A lone tyrosine lies among arginines and lysines at a site on our target, small ribosomal subunit protein bS16 from Gammaproteobacteria. What should a nanobody bring to such a surface?

The target: MVKIRLSRGGAKGRPFYHIIVTDGRNARDGRNIERVGYFNPIAAGKDVRLELDTAKVKAWVEKGAQMTEKVKSLYKEANKKAA

The starting nanobody: QVQLQESGGGLVQAGGSLRLSCAASGRIRGIDAGGWYRQAPGKEREFVATIDRDGGTYYADSVKGRFTISRDNAKNTVYLQMNSLKPEDTAVYYCAAVVEEYDESMGGYDLADYWGQGTQVTVSS

Structure prediction before any mutation:
Amino acid sequence: MVKIRLSRGGAKGRPFYHIIVTDGRNARDGRNIERVGYFNPIAAGKDVRLELDTAKVKAWVEKGAQMTEKVKSLYKEANKKAA
Amino acid sequence: QVQLQESGGGLVQAGGSLRLSCAASGRIRGIDAGGWYRQAPGKEREFVATIDRDGGTYYADSVKGRFTISRDNAKNTVYLQMNSLKPEDTAVYYCAAVVEEYDESMGGYDLADYWGQGTQVTVSS
């Protein structure tokens, strides 16, 4: 099953999350098919909070990929910015 | 549903101390990262401190040496010990956390972020 989910990145004490497409239900940070964005949940000031390739996400979802609840929220957020 | 509950704010004299707590409740396996932000009247929200799952910390220069972030994984709680408080530390303090929460639609745990409602810290001269 292909999933779109957050994966931990960033420096020590400075959490930063990749938004990735993965294959496999049980893989912890498992096989990364493709990185489609990033998310900084504690962004402040001029920090970039969210970058997401919404076209790639849409294409994967049309092929049956499933988004986690958080990724669904970020996808909606990214699409509103494009409006 | 996951909630973050802040506590420990209040009024304190300059030079005093306060300890803020941020407890995560709900169906979570743990906190991946926790952090504190603050916003003074008329200013933008600013970063204060973060702690990651392995205990790594990072601080804003303005609080380094005075504030200490810590965590209790058994209680799913993040703390901010604030010492040597100054009037310029007056602000609403917000907790933020990335947690491993149960995702009903995926049938397993996954990462999600949450923010608390904020707690007021006022430091009088």
């Amino acid at each position: 099953m292909v999933k779109i989910r957050l994966s931990r990145g960033g420096a020590k004490g400075r959490p930063f999350y990749h938004i990735i497409v993965t294959d496999g239900r049980n893989a912890r940070d498992g096989r990364n098919i493709e990185r489609v964005g990033y998310f900084n949940p504690i962004a402040a000031g001029k920090d970039v909070r969210l970058e997401l390739d919404t076209a790639k996400v849409k294409a994967w979802v049309e092929k049956g990929a499933q988004m986690t609840e958080k990724v669904k929220s970020l996808y909606k957020e990214a699409n509103k910015k494009a409006a | 549903q996951v909630q973050l509950q802040e506590s420990g704010g209040g009024l304190v004299q300059a030079g005093g101390s306060l300890r803020l707590s941020c407890a995560a409740s709900g169906r979570i396996r743990g906190i991946d990262a926790g952090g504190w932000y603050r916003q003074a009247p008329g200013k933008e929200r600013e970063f204060v401190a973060t702690i990651d799952r392995d205990g790594g910390t990072y601080y804003a220069d303005s609080v380094k040496g005075r504030f200490t972030i810590s965590r209790d994984n058994a209680k799913n709680t993040v703390y901010l010990q604030m010492n040597s408080l100054k009037p310029e530390d007056t602000a609403v303090y917000y907790c933020a956390a990335v947690v491993e929460e149960y995702d009903e639609s995926m049938g397993g745990y996954d990462l999600a972020d949450y923010w608390g409602q904020g707690t007021q810290v006022t430091v009088s001269s």

All structures and outcomes here are computed predictions, untested by experiment. Numbering runs sequentially along each chain, rather than by an antibody scheme, and residues belong to the binder unless marked as the target's. Each mutant is made from, and judged against, the best design so far, the incumbent.

Does D32Y+D103Y hurt or help binding?

Prediction: It hurts badly. D32 in CDR1 forms a salt bridge with target R8 and a hydrogen bond to target Y17, while D103 in CDR3 bonds to the backbone of target E69. The mutant cannot be placed reliably, and we cannot yet divide the blame.

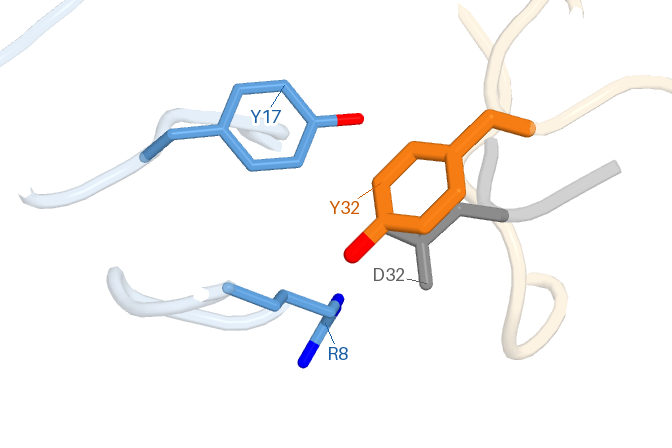
D32Y beside target R8 and Y17, with the old side chain gray, the new one orange and target residues blue. These views use one predicted model apiece and draw its polar contacts as dashes; the discussion ignores those that don't recur across predictions.

Where does D32G stand relative to the incumbent?

Prediction: Far behind, again without a dependable pose. Glycine offers nothing to target R8 or Y17, which suggests that the aspartate's carboxylate anchors the binder.

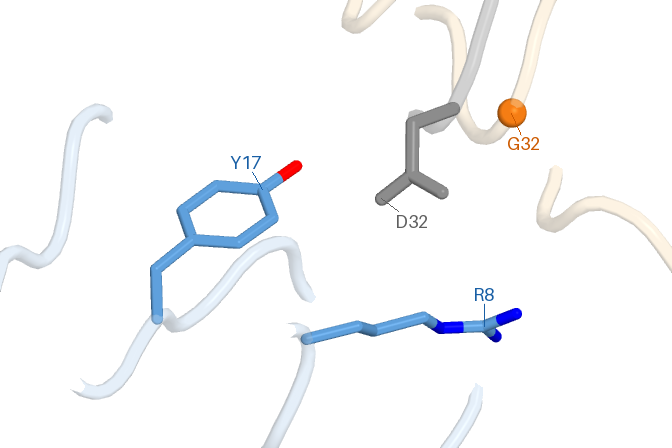
D32G beside target R8 and Y17.

Could T50S boost binding?

Prediction: No, binding likely stays level. Serine preserves this CDR2 position's hydrogen bond to the backbone of target G13 but loses the packing against target P15 and I42. Threonine's methyl group seems to matter little, and T50 stays.

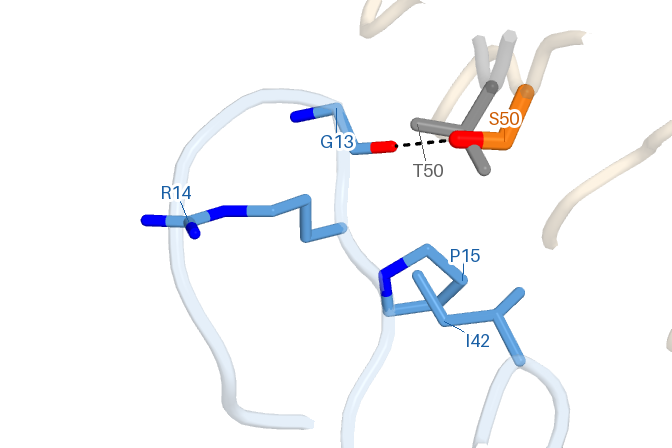
T50S with target G13, R14, P15 and I42.

Would you call D110E a stronger or a weaker binder?

Prediction: Stronger, and it becomes the incumbent. In CDR3, aspartate rests against target R5 and T68. Glutamate, one carbon longer, still touches that threonine and forms a salt bridge with the arginine. Its reach may suit this spot better, although some contacts with target I42 and G13 disappear elsewhere.

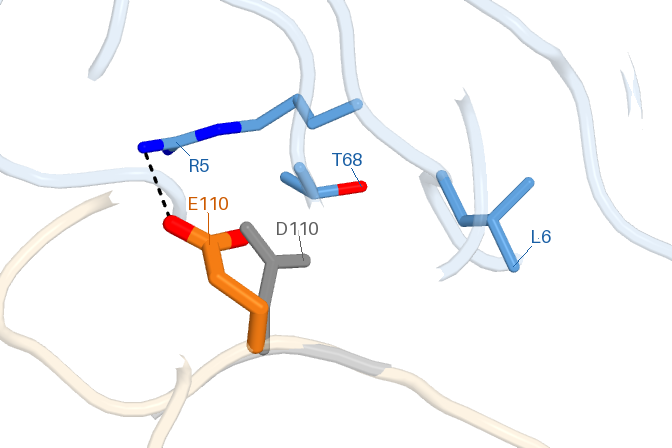
D110E with target R5, L6 and T68.

Consider D103Y. Does it raise, lower or preserve binding?

Prediction: It preserves it, and D103 stays. Tyrosine still leans on target E69 but gives up the bond to its backbone and the contact with target T68, and S105 loses its hydrogen bonds. Relief from having two negative charges close together may offset these losses in this incumbent.

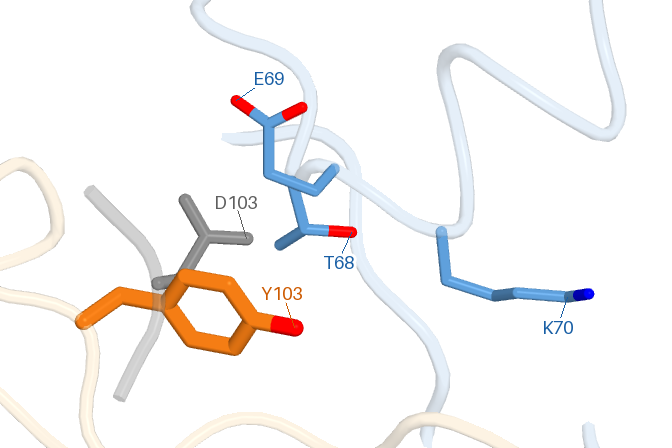
D103Y with target T68, E69 and K70.

Does G108I+L111Y hurt or help?

Prediction: It helps, and both CDR3 replacements are carried forward. Isoleucine lies against target R5, where glycine has no steady partner. Tyrosine keeps leucine's contacts with target L6 and Y17 and trades target S7 for R8. The binder also shifts, bringing D32 into packing contact with its partners. Fuller coverage of the target's strands is a plausible reason, but this mutant cannot apportion the credit.

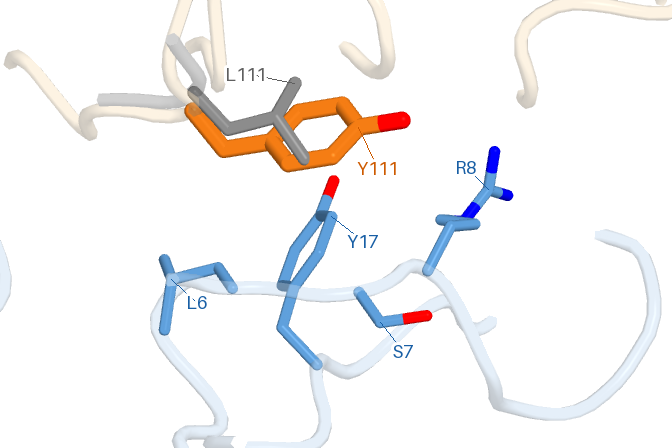
L111Y with target L6, S7, R8 and Y17.

Where would you place Y58F against the incumbent?

Prediction: Level with it, so Y58 stays. Either ring at this CDR2 position rests on target R14, and the hydroxyl appears dispensable.

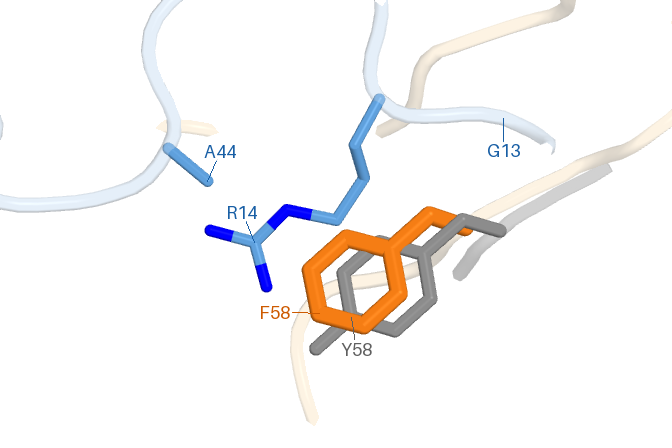
Y58F with target G13, R14 and A44.

Could E110I strengthen binding?

Prediction: No, it likely reduces binding sharply. In the current incumbent, glutamate touches target R5, L6 and T68, and hydrogen-bonds to that leucine's backbone and to the threonine. Isoleucine retains only the packing against target T68. A branched hydrocarbon cannot accept hydrogen bonds, which probably explains part of the loss.

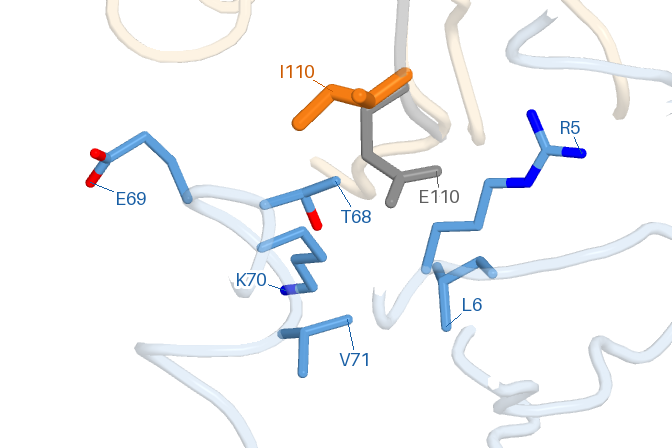
E110I with target R5, L6 and T68 through V71.

Would R53Y make a stronger or a weaker binder?

Prediction: Neither, and R53 stays. This CDR2 arginine sits against target R8 despite their shared positive charge. Tyrosine keeps the contact and removes the repulsion, so that repulsion apparently costs little.

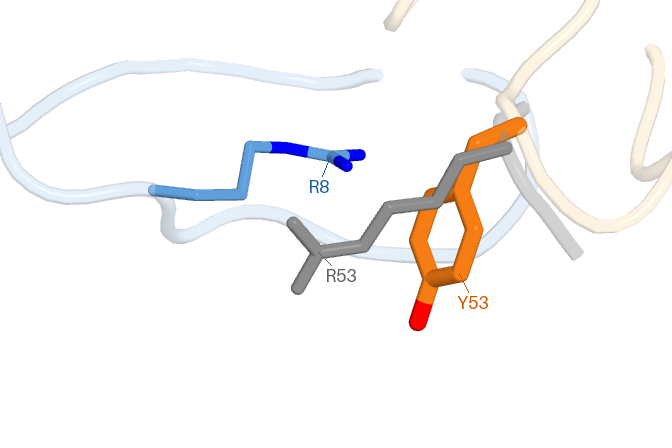
R53Y beside target R8.

Take D103A+D113Y. Does it raise, lower or preserve binding?

Prediction: It lowers it greatly, leaving no trustworthy pose. D113 in CDR3 forms salt bridges with target R49 and K70 and touches target F39 and P41. Tyrosine cannot supply that charge, and alanine lacks the group with which D103 bonds to the backbone of target E69. Either loss, or both, could be responsible.

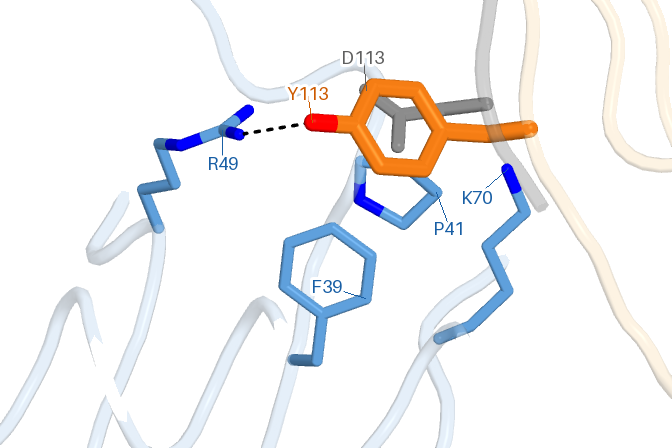
D113Y with target F39, P41, R49 and K70.

Does D103Y hurt or help when made in the present incumbent?

Prediction: It hurts badly. As before, tyrosine touches target E69 but loses the backbone bond and target T68. This time M106 parts from target M67 as well as Q66. Such similar contacts hardly explain so different an outcome. Perhaps the pose adopted with I108 and Y111 leaves the loop less able to adjust. A replacement tolerated in one design needs checking again in the next.

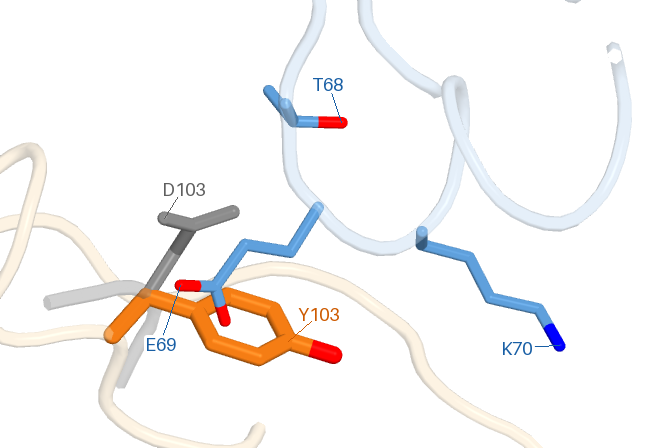
D103Y with target T68, E69 and K70.

Where does E110D+Y111L stand against the incumbent?

Prediction: Far behind. Both positions return to their starting residues. Aspartate forms a salt bridge with target R5 but lacks glutamate's hydrogen bonds to target L6 and T68. Leucine keeps target L6 and Y17 but loses target R8. The drop could come from either position or both.

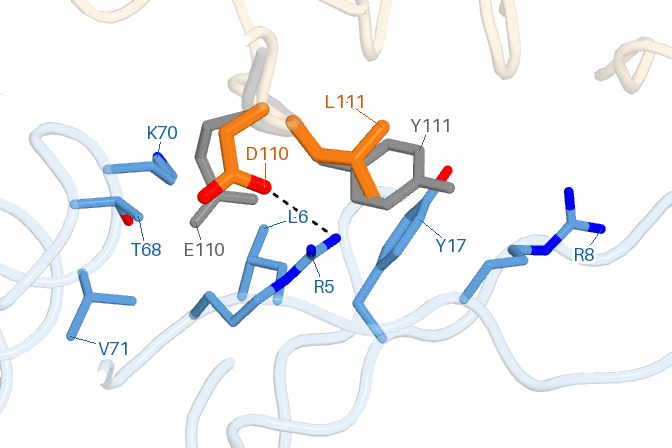
E110D+Y111L with target R5, L6, R8, Y17 and T68.

Could E110S improve binding?

Prediction: No, it likely reduces it. Serine touches only target T68, with neither of glutamate's hydrogen bonds, and D113 loses its salt bridge to target R49. A small polar residue seems less disruptive here than isoleucine, yet too short to reach across to the target strand.

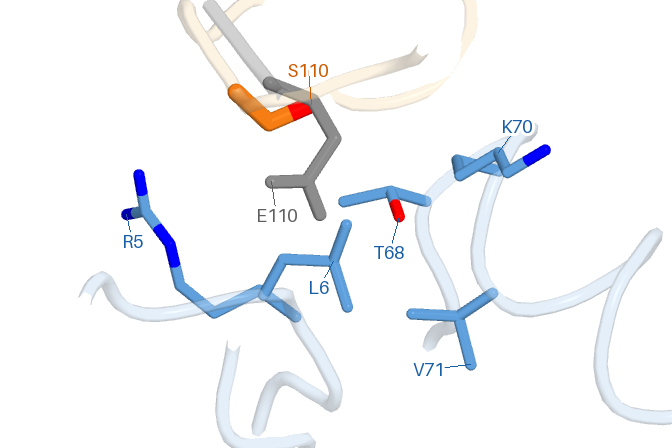
E110S with target R5, L6, T68, K70 and V71.

With Y109F, is the binder stronger or weaker?

Prediction: Neither, so Y109 stays. This CDR3 residue hydrogen-bonds to target R5 through its own backbone, and phenylalanine does the same.

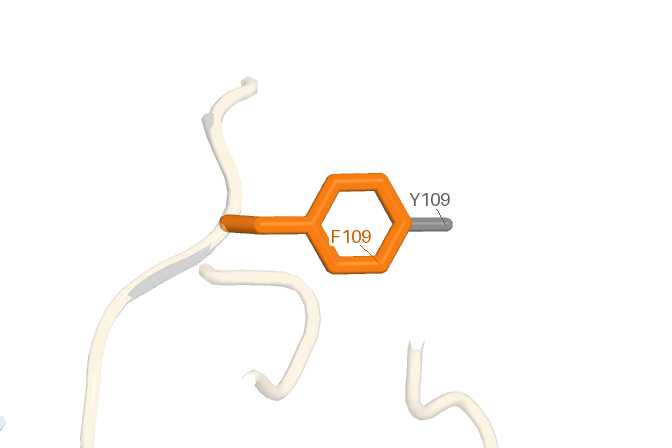
Y109F, with no target residue near enough to be drawn.

Consider G56I+Y58W. Does binding rise, fall or hold?

Prediction: It holds, and neither CDR2 replacement is kept. Glycine only grazes target K12 and G13, whereas isoleucine settles against the latter. Tryptophan rests on target R14 just as tyrosine does. Extra bulk along this target loop appears to buy nothing.

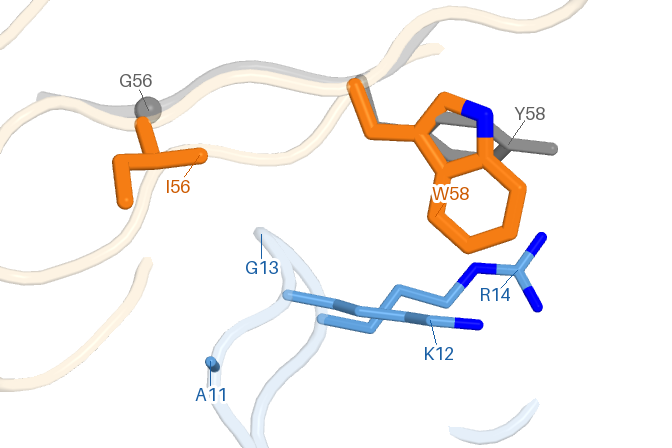
G56I+Y58W with target A11, K12, G13 and R14.

Does E110D alone hurt or help?

Prediction: It hurts. Aspartate keeps the hydrogen bonds to target L6 and T68 and even adds a salt bridge with target R5, but it no longer packs against that leucine. The contacts explain this only partly, and glutamate's length seems to matter more than the salt bridge. Since E110D+Y111L falls further, we can also infer that Y111 contributes in its own right.

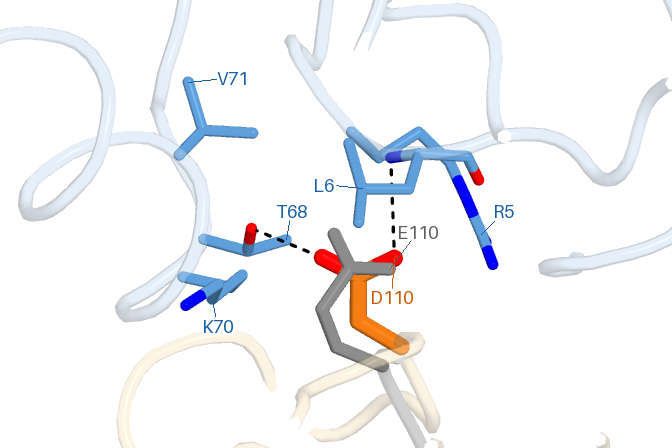
E110D with target R5, L6, T68, K70 and V71.

Where does A96Y stand relative to the incumbent?

Prediction: Ahead, and it is kept. Alanine at the base of CDR3 has no lasting target contact, while tyrosine reaches target P41. Aromatic rings sit well against proline, which may explain the gain. Elsewhere, D52 gains a hydrogen bond to the backbone of target R14, while some packing against target R8, I42 and A44 is lost.

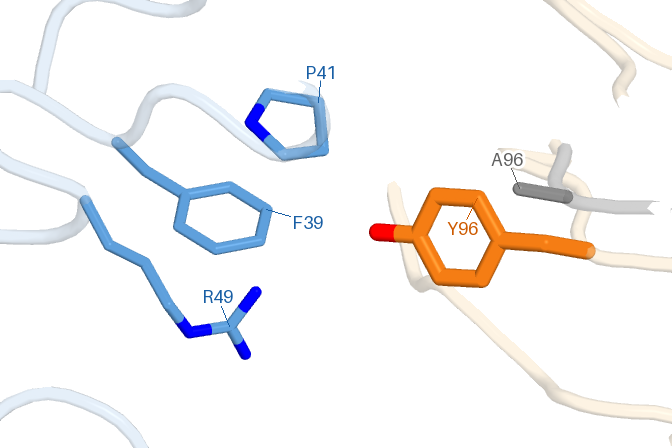
A96Y with target F39, P41 and R49.

The best design overall therefore carries A96Y+G108I+D110E+L111Y, and it is predicted to bind far better than the starting nanobody.

Its sequence: QVQLQESGGGLVQAGGSLRLSCAASGRIRGIDAGGWYRQAPGKEREFVATIDRDGGTYYADSVKGRFTISRDNAKNTVYLQMNSLKPEDTAVYYCYAVVEEYDESMGIYEYADYWGQGTQVTVSS

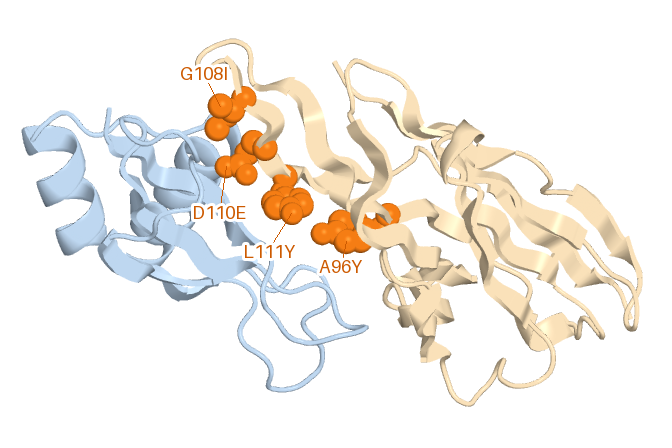
The final complex, with the target pale blue, the binder pale orange and side chains that differ from the start as orange spheres.

So what does this target want from a binder? The predictions favor well-placed acidic side chains, above all D32 facing target R8 and Y17, and a full-length glutamate at 110 between target L6 and T68. D52 pairs with target R8 and D113 with target R49 and K70, although neither is tested alone. The predictions also favor bulky CDR3 residues that reach the surface: Y96 on target P41, Y111 across target L6, R8 and Y17, and, less certainly, I108 on target R5.

They argue against stripping the side chain from D32, making position 110 shorter or hydrophobic, and putting tyrosine at 103 once I108 and Y111 are present, even though D103 sits beside a like charge. The replacements tried at 50, 53, 56, 58 and 109 are tolerated but bring no predicted gain.